# Mutating a nanobody against a Flavobacteriales sorting domain protein

The target was the secretion system C-terminal sorting domain-containing protein from Flavobacteriales bacterium.

Target sequence: MIIQPTMLNTSSAIEIQIQENSGTMVIKYNPQTDRTIYDLCDLNGRVIQTGPIHQEETVLDISSLSARKYVMLIVDGDRVISQRVTLAA

Starting nanobody, numbered sequentially along the chain: QVQLQESGGGLVQAGGSLRLSCATSTHISSFYGVAWFRQAPGKEREFVAVLWWDDGSTDYANSVKNRFTISRDNAKNTVYLQMNSLKPEDTAVYYCAALWVPLRSVRERYYANWGQGTQVTVSS

Here is the predicted structure of the unmutated complex.
């Protein structure tokens, strides 16, 4: 049973930095496959933005997004990782 | 390591019924949802039905609505797909898969732990 998260390995987690002044978001994630994508979804599962992840840092333009809660999903081959994201302003 | 295993497939005449089973190797409360998908020869895999674990609600593809019923037996860690009024168009390999992310979605790319599939063949 793999109930415990892979726990303390930070290389398997997403880190998300929001640059509100510039309207950008930085996804920090080390892709394990060359077909890795992100899906930024609203809470109802609708995909608002999607794009590839080629390297450790991926920069998104979020200037047109509403101030609300989202879910970031990373799909990296067979791995699916999620992180809640809240946009203010 | 979580495993899902489909069973119950077979050959059935049009208008007939079949019940598929998806056995899980872990307690089913660990999932956010369990869904059935199917793939007919030469076609892309498509969503069939999902059971959401938080409130037990279900959703179905329009093509199977009112004919198929997804259900669960928590004591057996098993999800079922009851398929009634089968049509030749239902012929496919049926897969079950688990959703671990806390987002209600039928997009197959968000599902994990796919089984090997079970063949359903509906003859006319």
């Amino acid at each position: 049973m793999i109930i415990q998260p892979t726990m303390l390995n930070t290389s398997s987690a997403i880190e998300i930095q929001i640059q509100e002044n510039s309207g950008t978001m930085v996804i920090k994630y080390n892709p394990q496959t060359d077909r890795t994508i992100y899906d930024l979804c609203d809470l109802n599962g609708r995909v608002i933005q999607t794009g590839p992840i080629h390297q450790e840092e991926t920069v998104l333009d979020i200037s047109s997004l509403s101030a609300r809660k989202y879910v970031m999903l990373i799909v990296d081959g067979d791995r699916v990782i999620s992180q809640r994201v809240t946009l203010a302003a | 390591q979580v495993q899902l295993q489909e069973s119950g497939g077979g050959l059935v005449q049009a208008g007939g019924s079949l019940r598929l089973s998806c056995a899980t190797s872990t307690h089913i409360s660990s999932f956010y949802g369990v869904a059935w998908f199917r793939q007919a020869p030469g076609k892309e895999r498509e969503f069939v039905a999902v059971l959401w674990w938080d409130d037990g609600s279900t959703d179905y593809a329009n093509s199977v609505k009112n004919r198929f019923t997804i259900s669960r037996d928590n004591a057996k860690n098993t999800v079922y797909l009851q398929m009634n009024s089968l049509k030749p168009e239902d012929t496919a390999v049926y897969y079950c898969a688990a959703l671990w992310v806390p987002l209600r979605s039928v997009r197959e790319r968000y599902y994990a732990n796919w089984g090997q599939g079970t063949q359903v063949t509906v003859s006319s």

All structures and binding outcomes here were computed, not measured.

## CDR3 at the target's Asp39

The first design changed the binder's Tyr110 to Met. In the CDR3 loop, this tyrosine had hydrogen-bonded to the target's Asp39 and rested against it, Leu73 and Val75. Predicted binding was far weaker, and the nanobody could not be placed reliably. Methionine kept hydrophobic bulk but probably could not replace the ring and its hydrogen bond donor.

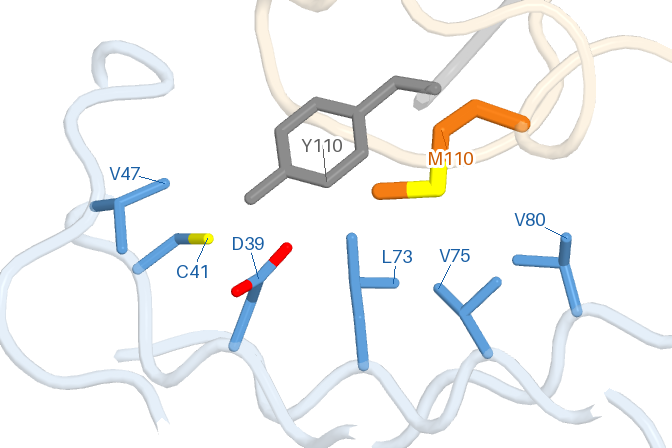
Tyr110 to Met, with the old side chain gray, the new one orange, and target residues including Asp39, Leu73 and Val75 blue. In every panel, a dashed line is a polar contact in that particular model; the discussion ignores those that don't recur across predictions.

The next design changed Tyr110 to Thr, at the same site, and Thr26 to His, at a CDR1 position without steady target contact. It was a far poorer predicted binder than the start, with no dependable placement. Threonine may have been too short to reach the target's Asp39, although the two mutations were not separated.

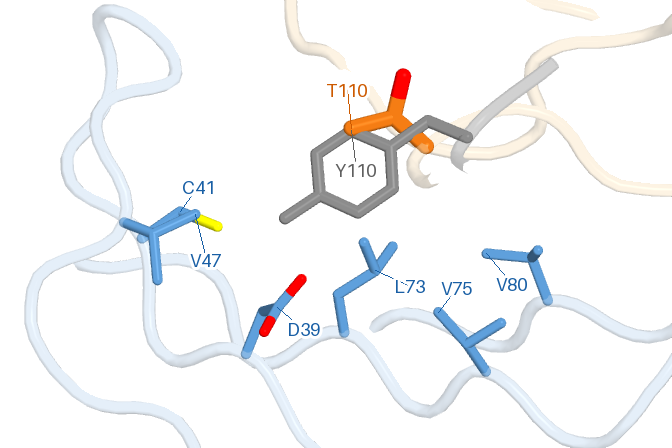
Tyr110 to Thr beside the target's Asp39, Leu73 and Val75.

## CDR2

Again from the starting sequence, a design changed Trp53 to Leu in CDR2, where the tryptophan had made no lasting contact with the target. This was superior by the score and became the best design so far. Leucine made no lasting contact either, so the interface did not explain the gain.

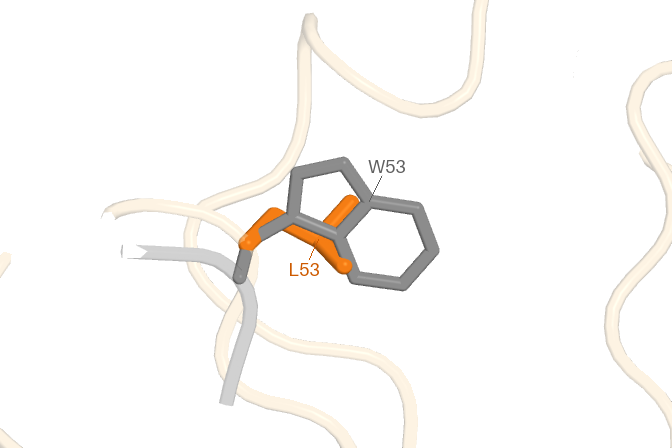
Trp53 to Leu, with no target residue near enough to be drawn.

## CDR3 across the target's strands

With Leu53 carried forward, a design changed Trp100 to Arg and Tyr110 to His. Trp100 had no steady partner, whereas Tyr110 had engaged the target's Asp39, Leu73 and Val75. The pair was predicted to boost binding, and both were kept. His110 preserved the hydrogen bond to Asp39 and the contact with Leu73, Arg100 found no steady partner, and the binder's Val101 newly met the target's Ile81. Histidine plausibly served as a smaller hydrogen-bonding ring, but this design could not assign credit to either mutation.

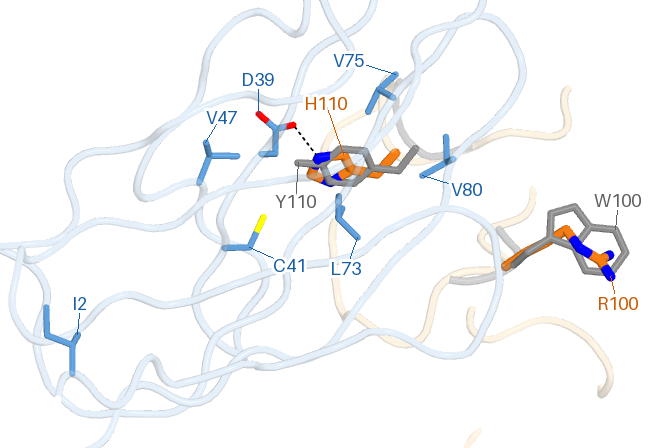
Tyr110 to His and Trp100 to Arg, with target residues including Ile2, Asp39 and Leu73.

In the best design so far, the binder's Arg107 lay against the target's Val47. Changing Arg107 to Pro gave a poorer predicted binder and was not retained. Proline made no steady contact, and Val101 lost the target's Ile81, although His110 gained packing against Asp39. Arginine's long aliphatic stem may have covered Val47 in a way that proline could not.

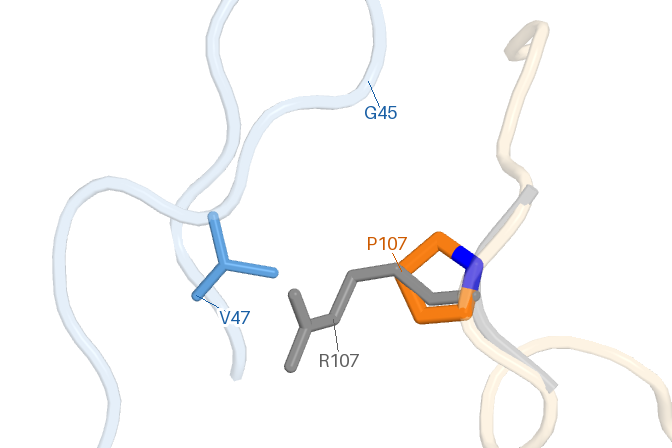
Arg107 to Pro near the target's Gly45 and Val47.

Another design changed Pro102 to Tyr and Ser105 to Tyr. These binder residues had only grazed the target's Ser82 and Gly45, respectively. Predicted binding was much weaker, and no trustworthy complex emerged. Two large rings may have crowded the loop, though either alone could have been responsible.

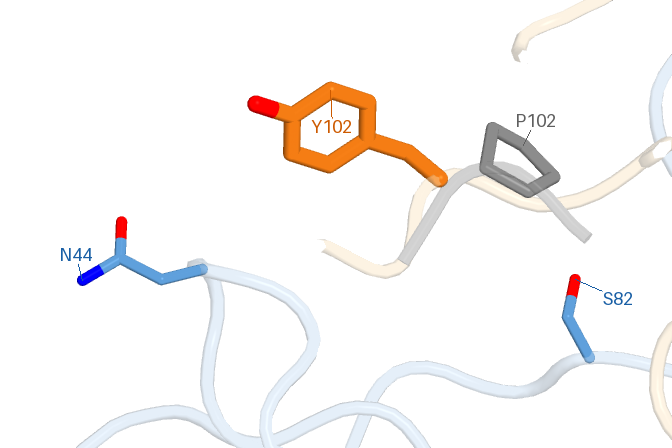
Pro102 to Tyr with the target's Asn44 and Ser82.

Pro102 to Gly was then paired with Ala112 to Leu. The proline had brushed the target's Ser82, and the alanine had rested on its Val80. The design was far inferior by the score. Leu112 reached the target's Asp78, Arg79 and Val80, but Gly102 held no steady contact and Val101 lost Ile81. Glycine may have loosened the loop, or leucine may have displaced it. Either way, broader contact at one position did not ensure a better design.

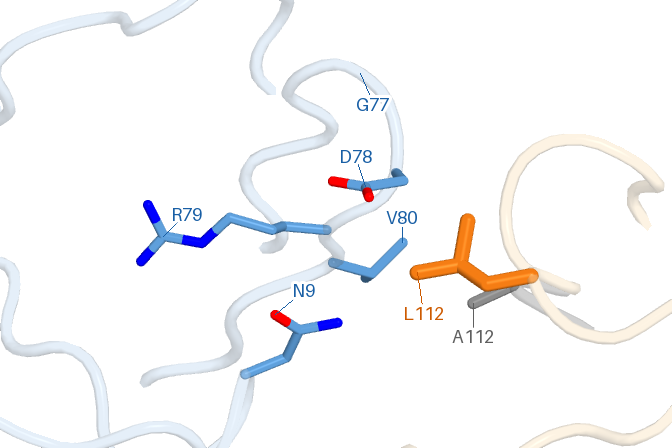
Ala112 to Leu beside the target's Asp78, Arg79 and Val80.

The following design changed His110 to Asn, replacing the ring that hydrogen-bonded to the target's Asp39 and touched Leu73. It was a far poorer predicted binder, and its position on the target was uncertain. Asparagine can also donate hydrogen bonds, so this result, with those for methionine and threonine, suggested that the site favored a donor carried on an aromatic ring.

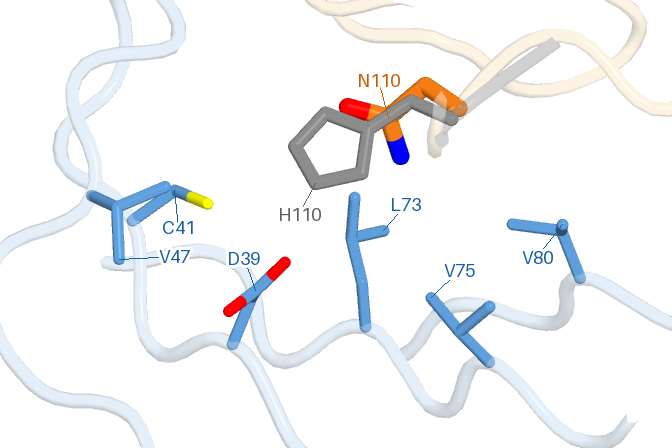
His110 to Asn, laid onto the earlier design's pose, with the target's Asp39, Leu73 and Val75.

The binder's Arg109 formed a salt bridge with the same Asp39 and leaned on the target's Ile37. Changing Arg109 to Gln was predicted to diminish binding greatly. Glutamine only skimmed the target's Asp39, Val75 and Val80, probably because a shorter, neutral side chain could not hold the carboxylate as arginine had.

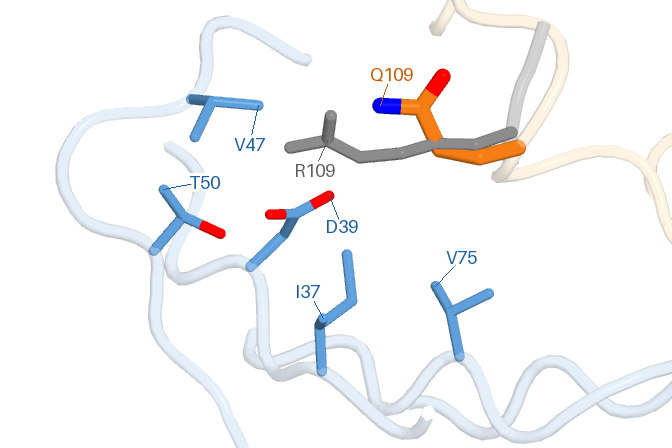
Arg109 to Gln among the target's Ile37, Asp39 and Val75.

A further design changed Arg109 to Tyr, again replacing the partner of Asp39 and Ile37. Predicted binding was far weaker. Tyrosine hydrogen-bonded to the target's Asp39 and lay against it and Val75, while the binder's Leu103 lost the target's Leu43. That both neutral replacements fared badly, even with a hydrogen bond present, pointed to a need for positive charge.

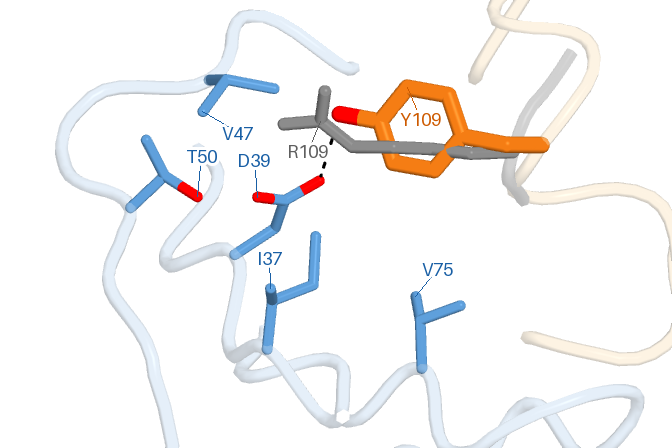
Arg109 to Tyr among the target's Ile37, Asp39 and Val75.

Next came Val101 to Ala, at a binder position that had contacted the target's Leu73, Val80, Ile81 and Ser82. This was a far better predicted binder and became the best design so far. Alanine kept only Leu73, but its neighbors gained partners. Pro102 settled against the target's Val71 and Arg84, and Arg104 formed a backbone-to-backbone hydrogen bond with the target's Leu43. The smaller side chain seemingly let the loop seat more closely, a reason to judge a mutation by its neighbors' contacts as well as its own.

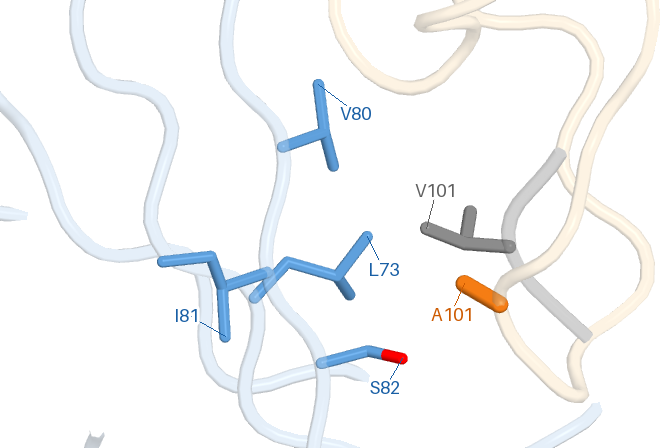
Val101 to Ala with the target's Leu73, Val80, Ile81 and Ser82.

## The target's loop from Leu43 to Gly45

With Ala101 retained, a design changed Arg104 to Glu. Besides its backbone bond to the target's Leu43, the arginine had lain against Asn44. The mutation was predicted to diminish binding sharply, and the complex could not be modelled with confidence. The new negative charge may have been repelled by a target loop that also carried Asp42.

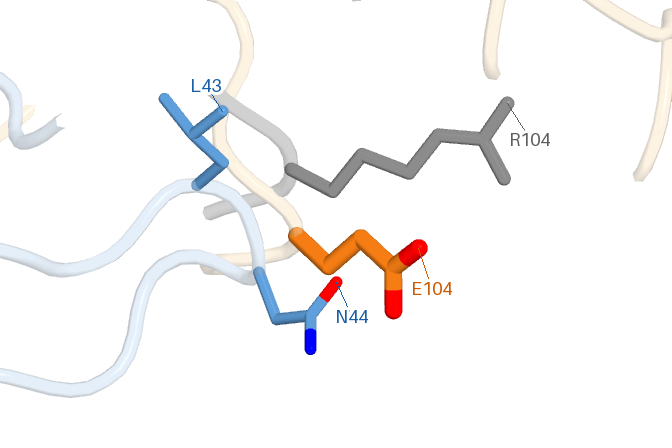
Arg104 to Glu beside the target's Leu43 and Asn44.

Changing Arg104 to Asn, at the same contact with Leu43 and Asn44, left predicted binding about the same, and arginine stayed. Asparagine reproduced both interactions. A backbone hydrogen bond requires no particular side chain, so glutamate's problem was more likely its negative charge than the loss of a positive one.

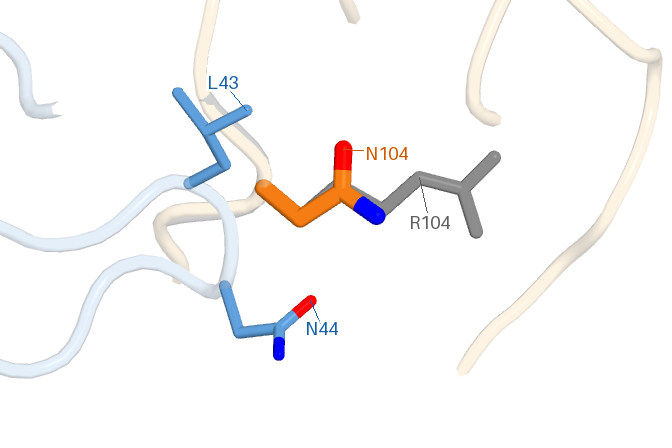
Arg104 to Asn beside the target's Leu43 and Asn44.

Another design combined Ser105 to Asn with Tyr111 to Ile. The original binder residues had made only glancing contact with the target's Gly45 and Val80, respectively. The result was far inferior by the score and had no reliable placement. Such light contacts did not explain the loss, although one or both residues might have supported the shape of CDR3.

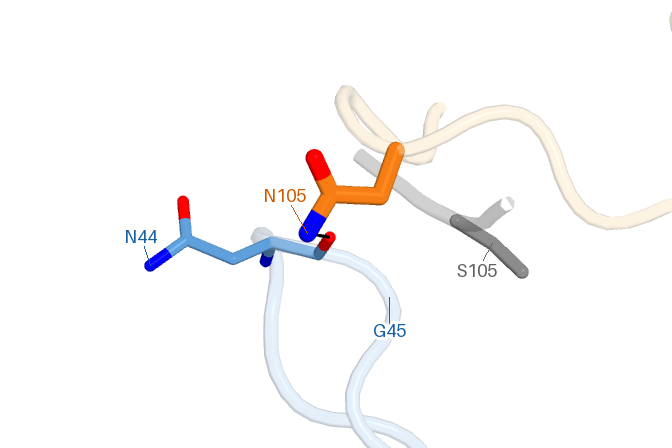
Ser105 to Asn near the target's Asn44 and Gly45.

## The surface around the target's Val71 and Leu73

Leu103 to Trp came together with Ala112 to Pro. The leucine had nestled among the target's Cys41, Leu43, Gly45, Val71 and Leu73, and the alanine had touched Val80. Predicted binding was much weaker, with no convincing arrangement of the two proteins. Tryptophan may have overfilled the hydrophobic patch, or proline may have distorted the backbone.

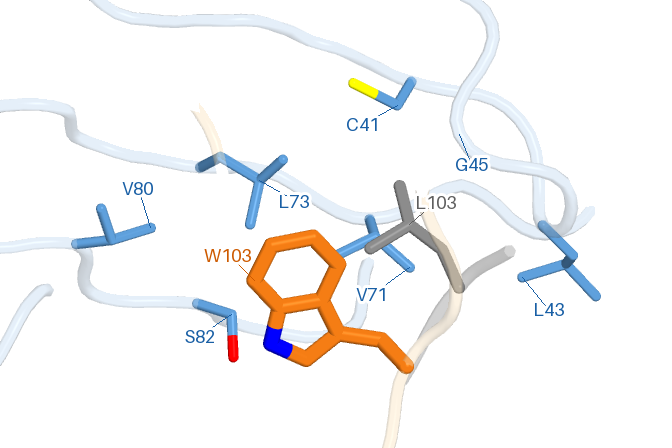
Leu103 to Trp amid the target's Cys41, Leu43, Val71 and Leu73.

A single mutation then changed Pro102 to Ile, where the proline had rested against the target's Val71 and Arg84. The design was a far poorer predicted binder. Isoleucine kept Arg84 but lost Val71. Proline's compact ring probably both fitted this spot and restrained the loop, consistent with the earlier paired designs carrying tyrosine or glycine here.

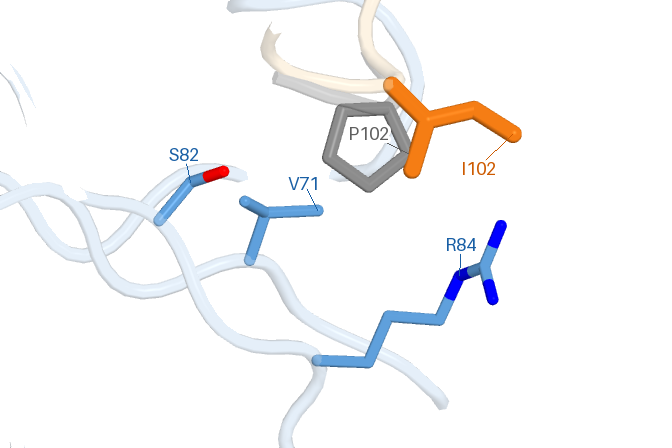
Pro102 to Ile with the target's Val71, Ser82 and Arg84.

The next design changed His110 to Tyr, restoring the starting residue where histidine had bonded to the target's Asp39 and touched Leu73. It was inferior by the score, so histidine stayed. Tyrosine kept the hydrogen bond and pressed against Asp39, Cys41, Leu73 and Val75. However, the binder's Leu103, Arg104 and Arg109 lost their respective contacts with the target's Val71, Asn44 and Ile37. In this background, the smaller ring apparently let the rest of the loop fit better.

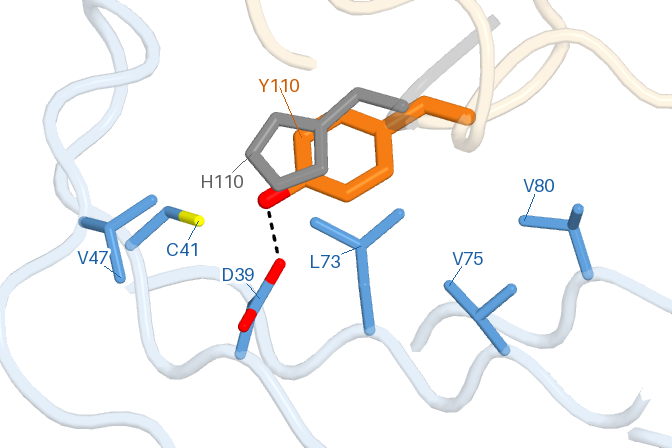
His110 to Tyr with the target's Asp39, Cys41, Leu73 and Val75.

Changing Leu103 to Val shortened the side chain that lay among the target's Cys41, Leu43, Gly45, Val71 and Leu73. Predicted binding was essentially unchanged, and leucine was retained. Valine gave up Cys41 and Gly45 but held Leu43, Val71 and Leu73, suggesting that these aliphatic partners mattered most.

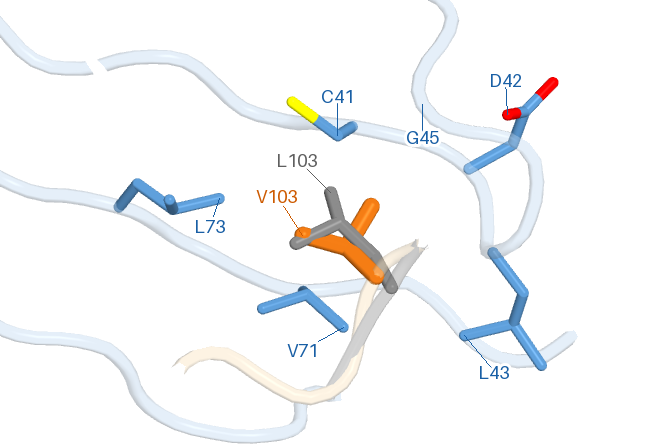
Leu103 to Val amid the target's Cys41, Leu43, Val71 and Leu73.

## The whole interface

The best design overall carried Trp53 to Leu, Trp100 to Arg, Val101 to Ala and Tyr110 to His. It was a far better predicted binder than the start, and its interface was modelled with confidence.

Final sequence: QVQLQESGGGLVQAGGSLRLSCATSTHISSFYGVAWFRQAPGKEREFVAVLWLDDGSTDYANSVKNRFTISRDNAKNTVYLQMNSLKPEDTAVYYCAALRAPLRSVRERHYANWGQGTQVTVSS

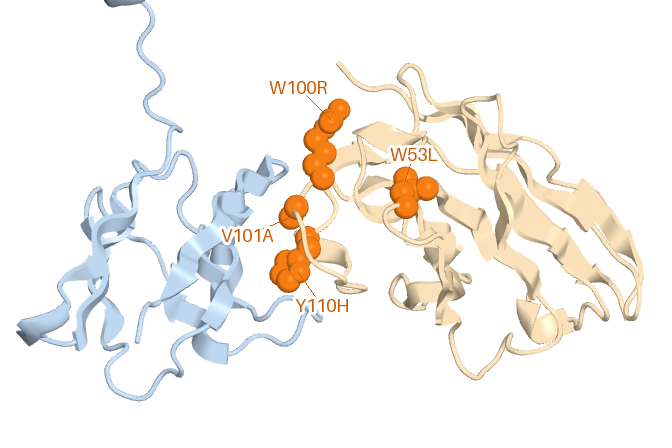
The final complex, with the target pale blue, the binder pale orange and the side chains that differ from the start as orange spheres.

The predictions favored a binder that engaged this target through CDR3. At the target's Asp39, they preferred a positive charge from Arg109 and a hydrogen-bonding ring at binder position 110, with histidine ahead of tyrosine. Over the target's Val71 and Leu73, they favored a small Ala101, a rigid Pro102 and an aliphatic leucine or valine at 103. Binder position 104 bonded through its backbone to the target's Leu43 and accepted arginine or asparagine, while Arg107 and Ala112 covered the target's Val47 and Val80.

The predictions disfavored neutral replacements at binder position 109, side chains without a ring at 110, glutamate at 104, proline at 107 and the loss of Pro102. Tryptophan at 103 and mutations at 105, 111 and 112 were also suspect, but appeared only in pairs. Extra contacts from one larger side chain were no advantage when the rest of the loop lost its fit.